# A minibinder against Aliikangiella FliJ

Target, flagellar FliJ protein from Aliikangiella (possibly a single domain): MVRSKRLKPIKKLAQNNEKAAAKALGESLDNHKQELQKLNQLEQYRIEYLTEMEEKVKAGVSGAALQHYHQFLNKLNLAITQQKDVIQKSTEQVDINQDQWKSKHSRTKAISQVMTKIKDKEVKQKEKKESAQIDEMSTQAFIRRQNSNGLG

Starting binder, 72 residues: MSEEIEELMRQIEAIRREGKRAKENGEDTSEYLAEAKKLFFKILPEALMEDKSPEELSYLLSWFVGVPKDIQ

The site spanned two helical stretches of the target. Tyr45, Phe72 and Leu76 offered a hydrophobic patch to the binder's helix 2, while Gln37, Lys38, Gln41 and Leu42 faced its helix 3. All structures were computed, and binding changes came from a model's assessment of each interface, not from measurement. Each mutant was built on and compared with the best design so far, called the reference.

## The aromatic patch and its margins

The first mutant combined Phe41Leu and Leu48Tyr in helix 2. Phe41 had rested against target Gln44, Tyr45 and Glu48, and Leu48 against target Phe72 and Leu76. Its predicted affinity was far lower than the reference's, and the model could not place it reliably. Losing a flat ring or adding a bulky, polar one could each have spoiled the fit.

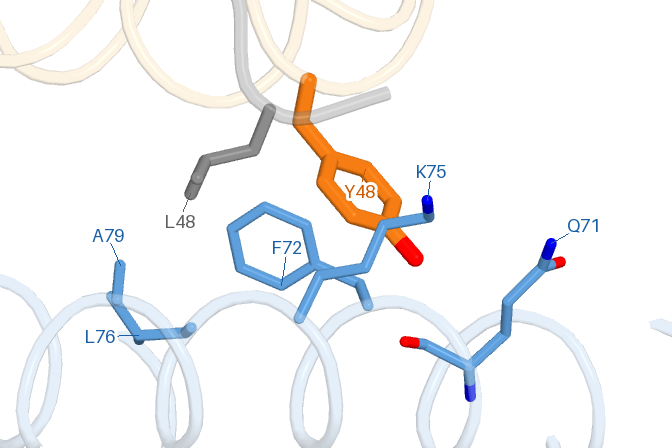
Leu48Tyr laid onto the earlier pose near target Phe72, Lys75 and Leu76, with the old side chain gray, the new one orange and target residues blue. Only one of the repeated predictions is pictured each time, with dashes for its possible hydrogen bonds; a bond that most other predictions lack is treated as absent in the text.

Next, Phe41Leu, at the contact with target Tyr45, was paired with Ser62Gln in helix 3, where serine had hydrogen-bonded to target Lys38. Predicted binding went down sharply, again without a dependable pose. The recurrence cast suspicion on Phe41Leu, although glutamine may also have been too long to replace serine.

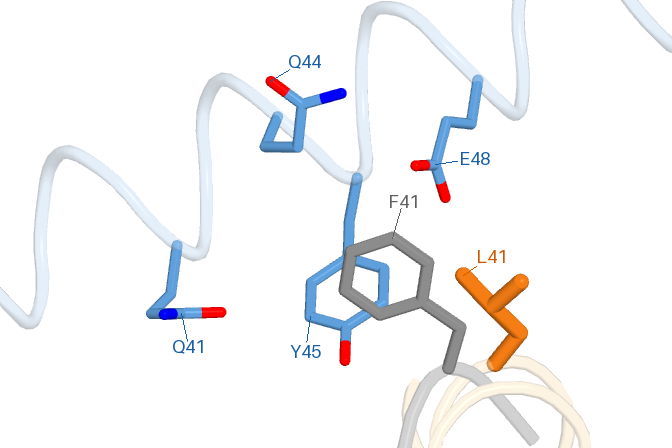
Phe41Leu beside target Gln44, Tyr45 and Glu48.

Lys52Arg altered a loop residue with no lasting target contact, and Phe64Thr a helix 3 residue that only grazed target Gln41. The pair greatly reduced modelled binding and left the pose uncertain. Such sparse contacts did not explain the loss.

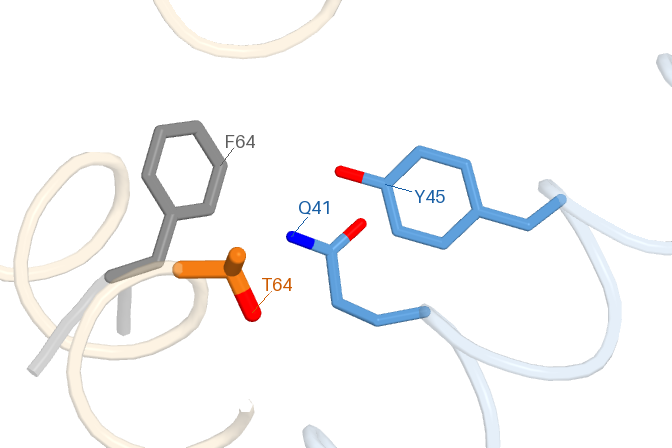
Phe64Thr near target Gln41 and Tyr45.

## Helix 3 against target Lys38 and Leu42

Leu61Ala trimmed a helix 3 side chain that had nestled among target Lys38, Gln41 and Leu42. The computed effect was strongly unfavorable for binding, and no reliable complex emerged. This lone swap implicated Leu61 directly: a methyl group probably could not fill the space between target Leu42 and the hydrocarbon stems of its neighbors.

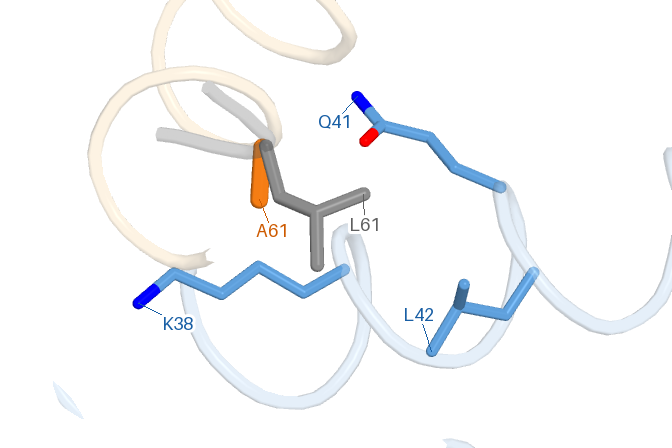
Leu61Ala laid onto the earlier pose, with target Lys38, Gln41 and Leu42.

Leu61Lys put a charge in that same space, while Lys52Trp enlarged the loop residue that had no regular partner. The binder's predicted hold was much weaker, with no settled pose. Lysine may have been poorly suited to a nonpolar spot beside positively charged target Lys38, though the tryptophan could have contributed.

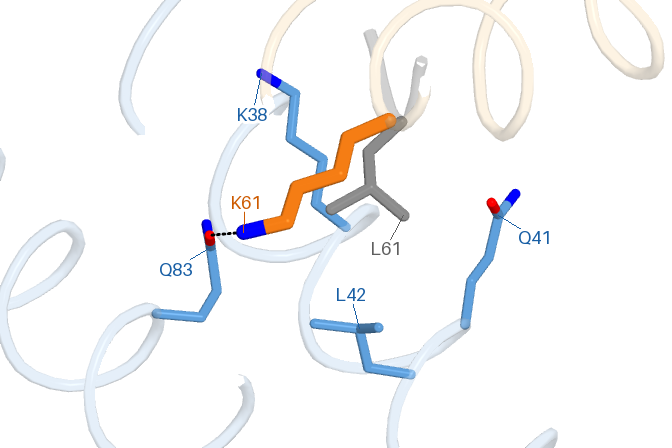
Leu61Lys among target Lys38, Gln41, Leu42 and Gln83.

## The polar rim

Lys37Arg replaced a helix 2 lysine that had formed a salt bridge with target Glu48, and Pro68Gln a helix 3 proline with no consistent target contact. Together they boosted predicted binding, and this mutant became the reference. Arg37 only brushed target Gln44 and Glu48, while Gln68 hydrogen-bonded to target Gln41. That bond, or relief from proline in a helix, may have helped, but neither swap was tested alone.

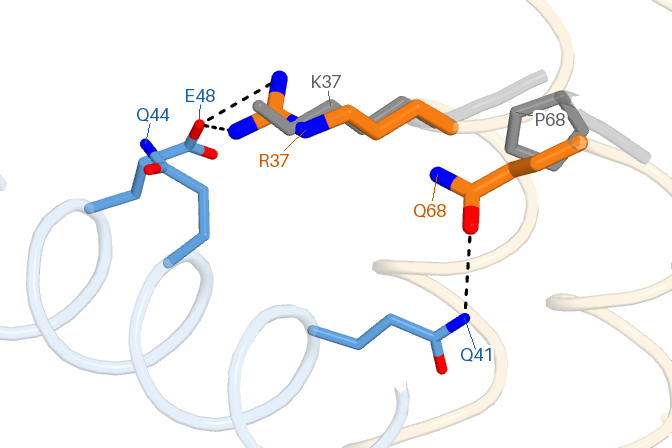
Lys37Arg and Pro68Gln with target Gln41, Gln44 and Glu48.

Ser58Gln lengthened a helix 3 residue that had hydrogen-bonded to target Lys38. Affinity appeared higher in the prediction, and the swap was carried forward. Gln58 kept the bond to Lys38 and added one to target Gln83. Its longer reach, with an amide able to both donate and accept, probably outweighed the contacts lost between binder Leu48 and target Leu76, and between binder Met49 and target Lys75.

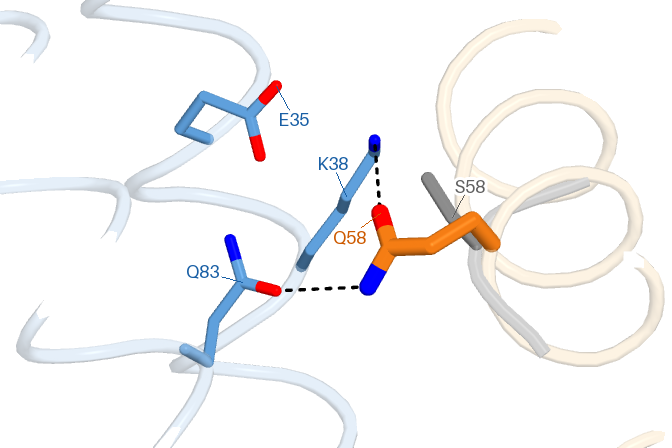
Ser58Gln with target Glu35, Lys38 and Gln83.

Met49Glu introduced an acid in helix 2, where methionine now only skimmed target Lys75. Predicted binding stayed about the same, so the reference kept Met49. The glutamate also made only glancing contact with Lys75, suggesting that an opposite charge offered little without a close pairing.

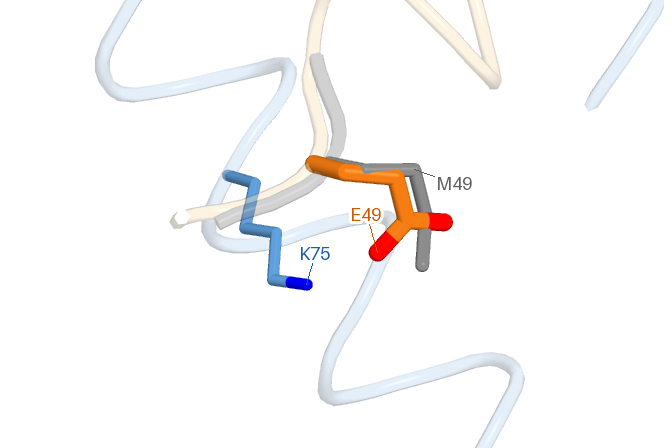
Met49Glu beside target Lys75.

## The central faces of helices 2 and 3

Phe41Leu returned with Gln58Tyr. Phe41 had lain against target Gln44, Tyr45 and Glu48, and Gln58 had linked target Lys38 and Gln83. The mutant cut modelled binding severely and had no trustworthy pose. Every mutant containing Leu41 had now fared this way, although a rigid tyrosine may also have been unable to reproduce glutamine's bonds.

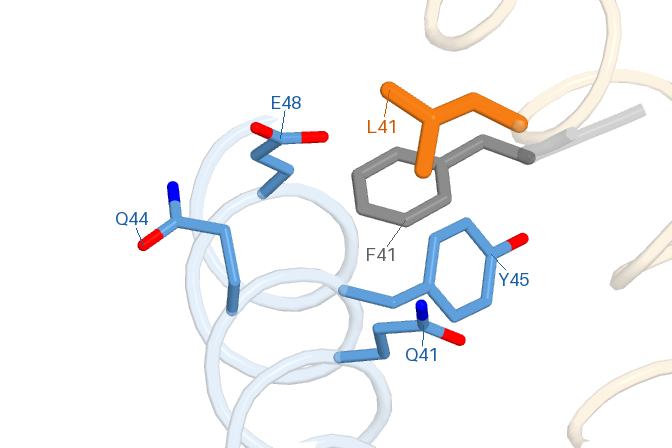
Phe41Leu with target Gln41, Gln44, Tyr45 and Glu48.

Leu61Phe enlarged the residue seated against target Lys38, Gln41 and Leu42, and Lys69Ser shortened a helix 3 residue that lightly touched target Gln37. The predicted effect on binding was highly unfavorable, and the binder could not be placed with confidence. Considered alongside Leu61Ala, this suggested that position 61 needed a particular shape as well as hydrophobicity, though Lys69Ser could not be excluded.

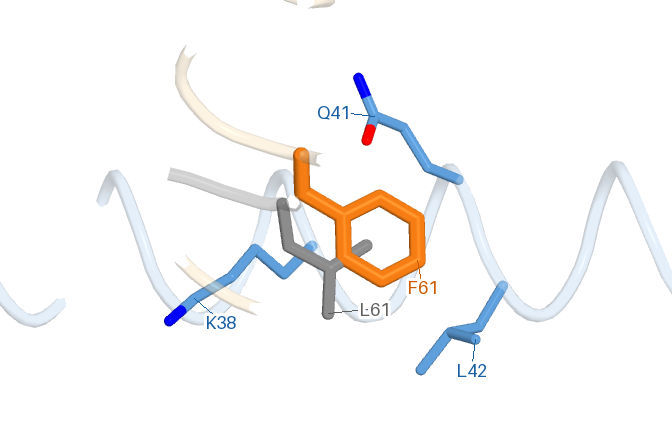
Leu61Phe against target Lys38, Gln41 and Leu42.

Leu48Phe was combined with Phe64Thr. In this reference, Leu48 had contacted target Phe72, and Phe64 had leaned on target Gln41. The mutant's computed hold on the target was weaker. Phe48 spread across target Phe72, Lys75, Leu76 and Ala79 and made a hydrogen bond to Lys75 involving the backbone, but Thr64 lost touch with the target. Binder Phe41 and Pro45 picked up target Tyr49 while losing Gln44 and Tyr45, respectively. Broader contact at one position apparently did not compensate for the losses elsewhere.

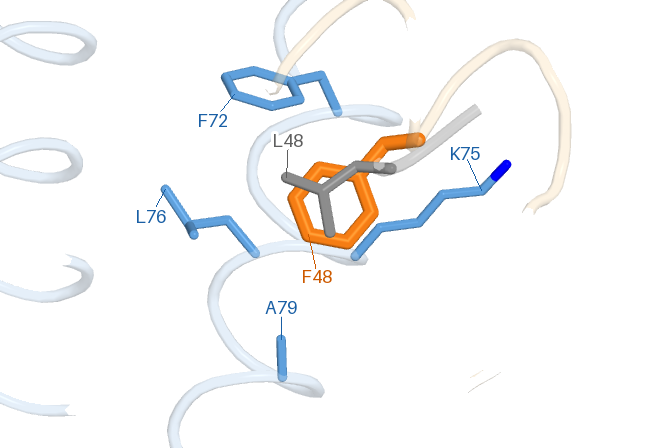
Leu48Phe against target Phe72, Lys75, Leu76 and Ala79.

Phe40Tyr and Phe41Met changed adjacent rings in helix 2. Phe40 had touched target Gln41, and Phe41 target Gln44, Tyr45 and Glu48. The swaps reduced predicted binding. Tyr40 added a hydrogen bond to target Gln41, but binder Gln68 lost its own bond to that residue, and Met41 retained only Tyr45. A flexible methionine probably covered less of the surface than the ring had, and a new salt bridge from binder Asp51 to target Lys75 did not make up the difference.

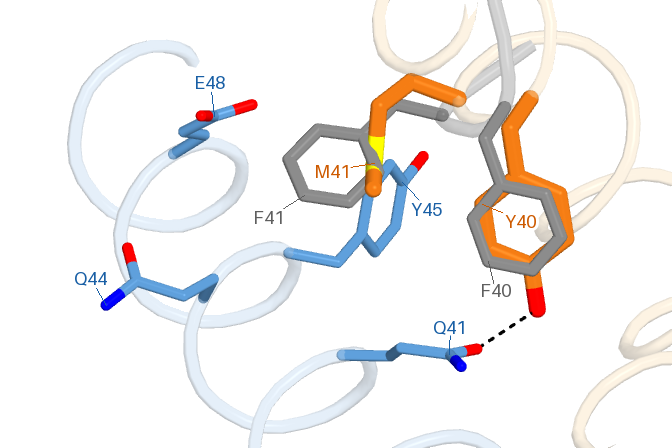
Phe40Tyr and Phe41Met with target Gln41, Gln44, Tyr45 and Glu48.

Leu44Ala and Pro45Leu altered the middle of helix 2, where both old residues had met target Tyr45 and the proline had also met target Phe72. Modelled affinity was far below the reference's. The binder shifted, bringing Ala44 against target Phe72 and Leu45 against target Tyr69, while binder Phe41 left target Gln44 and Glu48. Removing leucine's bulk from Tyr45 may have let the helix slide, although the swaps were not separated.

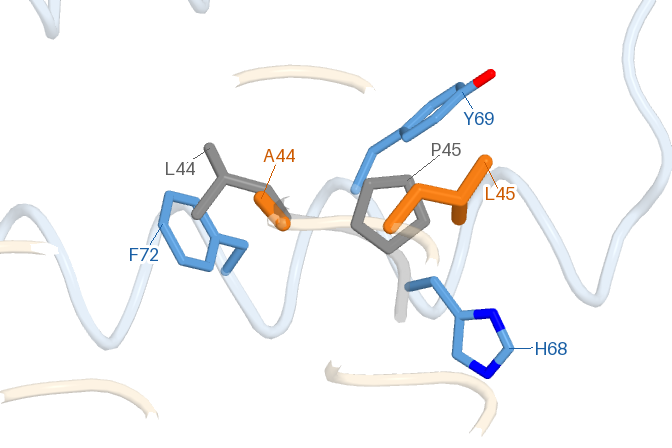
Leu44Ala and Pro45Leu, with the old binder laid onto the new pose beside target His68, Tyr69 and Phe72.

Gln58Phe removed the amide bonded to target Lys38 and Gln83, and Leu61Ile reshaped the residue against target Lys38, Gln41 and Leu42. Predicted binding fell steeply, with no credible pose. Phenylalanine could not supply those hydrogen bonds, and isoleucine, branching closer to the backbone, may have fitted leucine's space poorly.

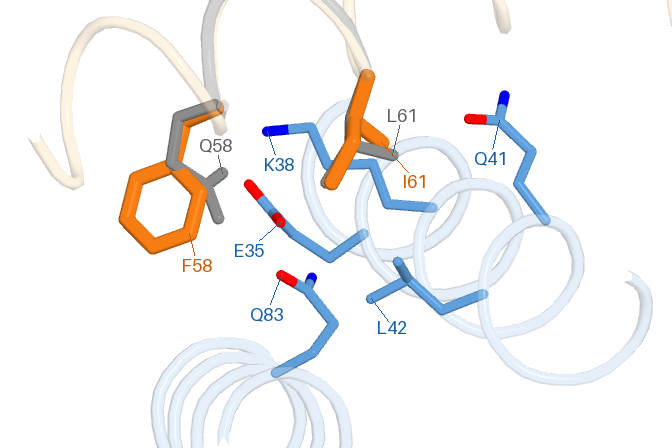
Gln58Phe and Leu61Ile laid onto the earlier pose near target Lys38, Gln41, Leu42 and Gln83.

Phe40Leu and Phe41Glu removed the rings that had met target Gln41 and target Gln44, Tyr45 and Glu48, respectively. The result was a reduction in computed binding. Leu40 no longer held a contact, and Glu41 still touched Tyr45 but sat close to the negatively charged Glu48. Repulsion may have added to the cost of losing aromatic surface, though this mutant suffered less than those containing Leu41.

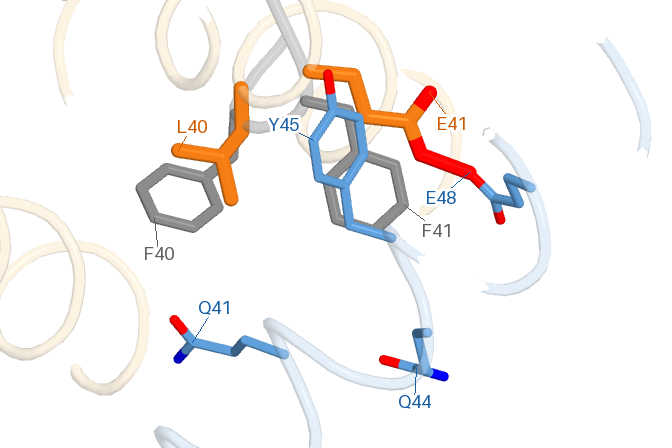
Phe40Leu and Phe41Glu with target Gln41, Gln44, Tyr45 and Glu48.

Leu48Tyr, at the contact with target Phe72, was then paired with Gln58His, at the link to target Lys38 and Gln83. The effect was predicted to be very unfavorable for binding, and the pose was unresolved. Either ring could have been responsible, since every mutant with an aromatic residue at binder position 48 or 58 had lost ground, always alongside another swap.

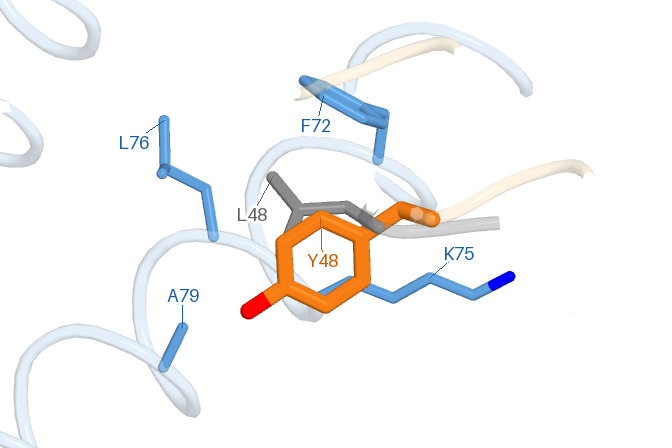
Leu48Tyr laid onto the earlier pose, with target Phe72, Lys75, Leu76 and Ala79.

## Binder position 45 and target Phe72

Pro45Arg replaced the proline lying against target Tyr45 and Phe72, and Gln68Ile the glutamine hydrogen-bonded to target Gln41. The binder's predicted hold was stronger, and this mutant became the reference. Arg45 stayed against Phe72 and formed a salt bridge with target Glu52, while Ile68 made nonpolar contact with Gln41. Binder Arg37 gained a hydrogen bond to target Gln41, and binder Leu44 and Leu48 reached target Leu42 and Lys75, respectively, although Leu61 lost Gln41. The salt bridge, a more regular helix 2 or the added packing could each have helped.

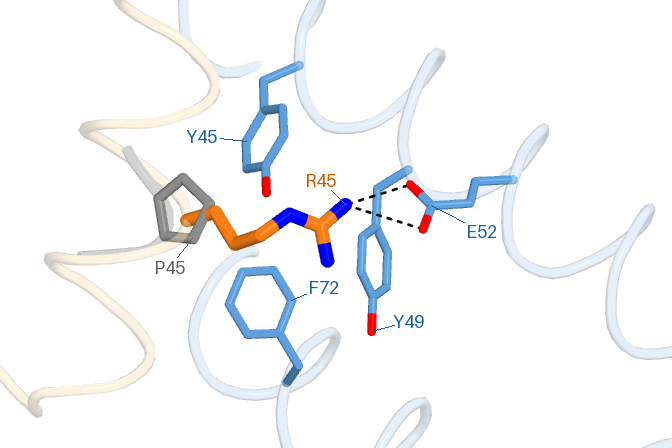
Pro45Arg with target Tyr45, Tyr49, Glu52 and Phe72.

Arg45Ile then exchanged the residue touching target Glu52 and Phe72 for a nonpolar one. It left predicted binding essentially as it was, and Arg45 was retained. Ile45 kept the Phe72 contact without the salt bridge, so the charge seemed dispensable. The preceding gain more likely came from Ile68, from replacing proline while keeping contact with Phe72, or from both.

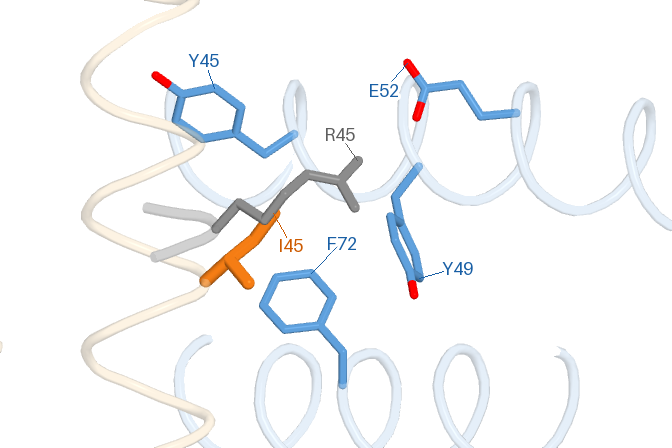
Arg45Ile with target Tyr45, Tyr49, Glu52 and Phe72.

## What the target wants from a binder

The best design differed from the start by Lys37Arg, Pro45Arg, Ser58Gln and Pro68Ile. It had a confidently modelled interface and was predicted to bind far better.

Its sequence: MSEEIEELMRQIEAIRREGKRAKENGEDTSEYLAEARKLFFKILREALMEDKSPEELQYLLSWFVGVIKDIQ

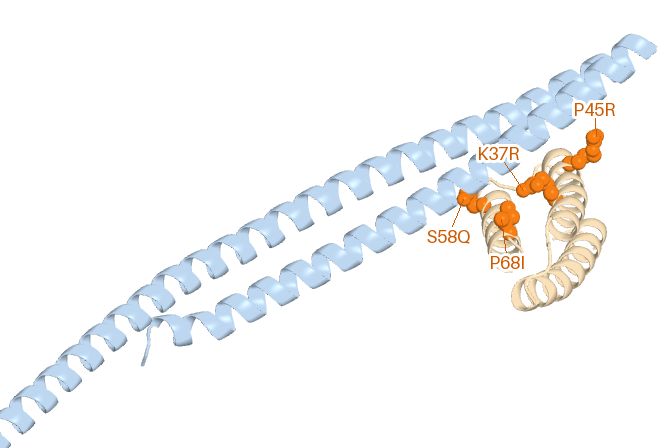
The final complex, with the target pale blue, the binder pale orange and side chains that differ from the start as orange spheres.

The predictions favored a closely fitted hydrophobic center. The clearest case was binder Leu61 against target Lys38 and Leu42. They also favored keeping Phe41 and Leu44 on target Tyr45, and Leu48 on target Phe72, Lys75 and Leu76, although that evidence came from paired swaps. At binder position 45, arginine and isoleucine served about equally well against target Phe72.

Around that center, the predictions favored a glutamine at binder position 58, long enough to link target Lys38 and Gln83. The best design also used Ser62 to bond with target Lys38, Arg37 to bond with target Gln41 and Gln44, and Ile68 to cover Gln41.

The predictions argued against shrinking Leu61 and, less directly, against other replacements there, removing the Phe41 ring, trimming Leu44 or Phe64, and putting rings at binder positions 48 and 58. Charges facing target Lys75 from position 49, or target Glu52 from position 45, offered no clear predicted advantage over nonpolar side chains.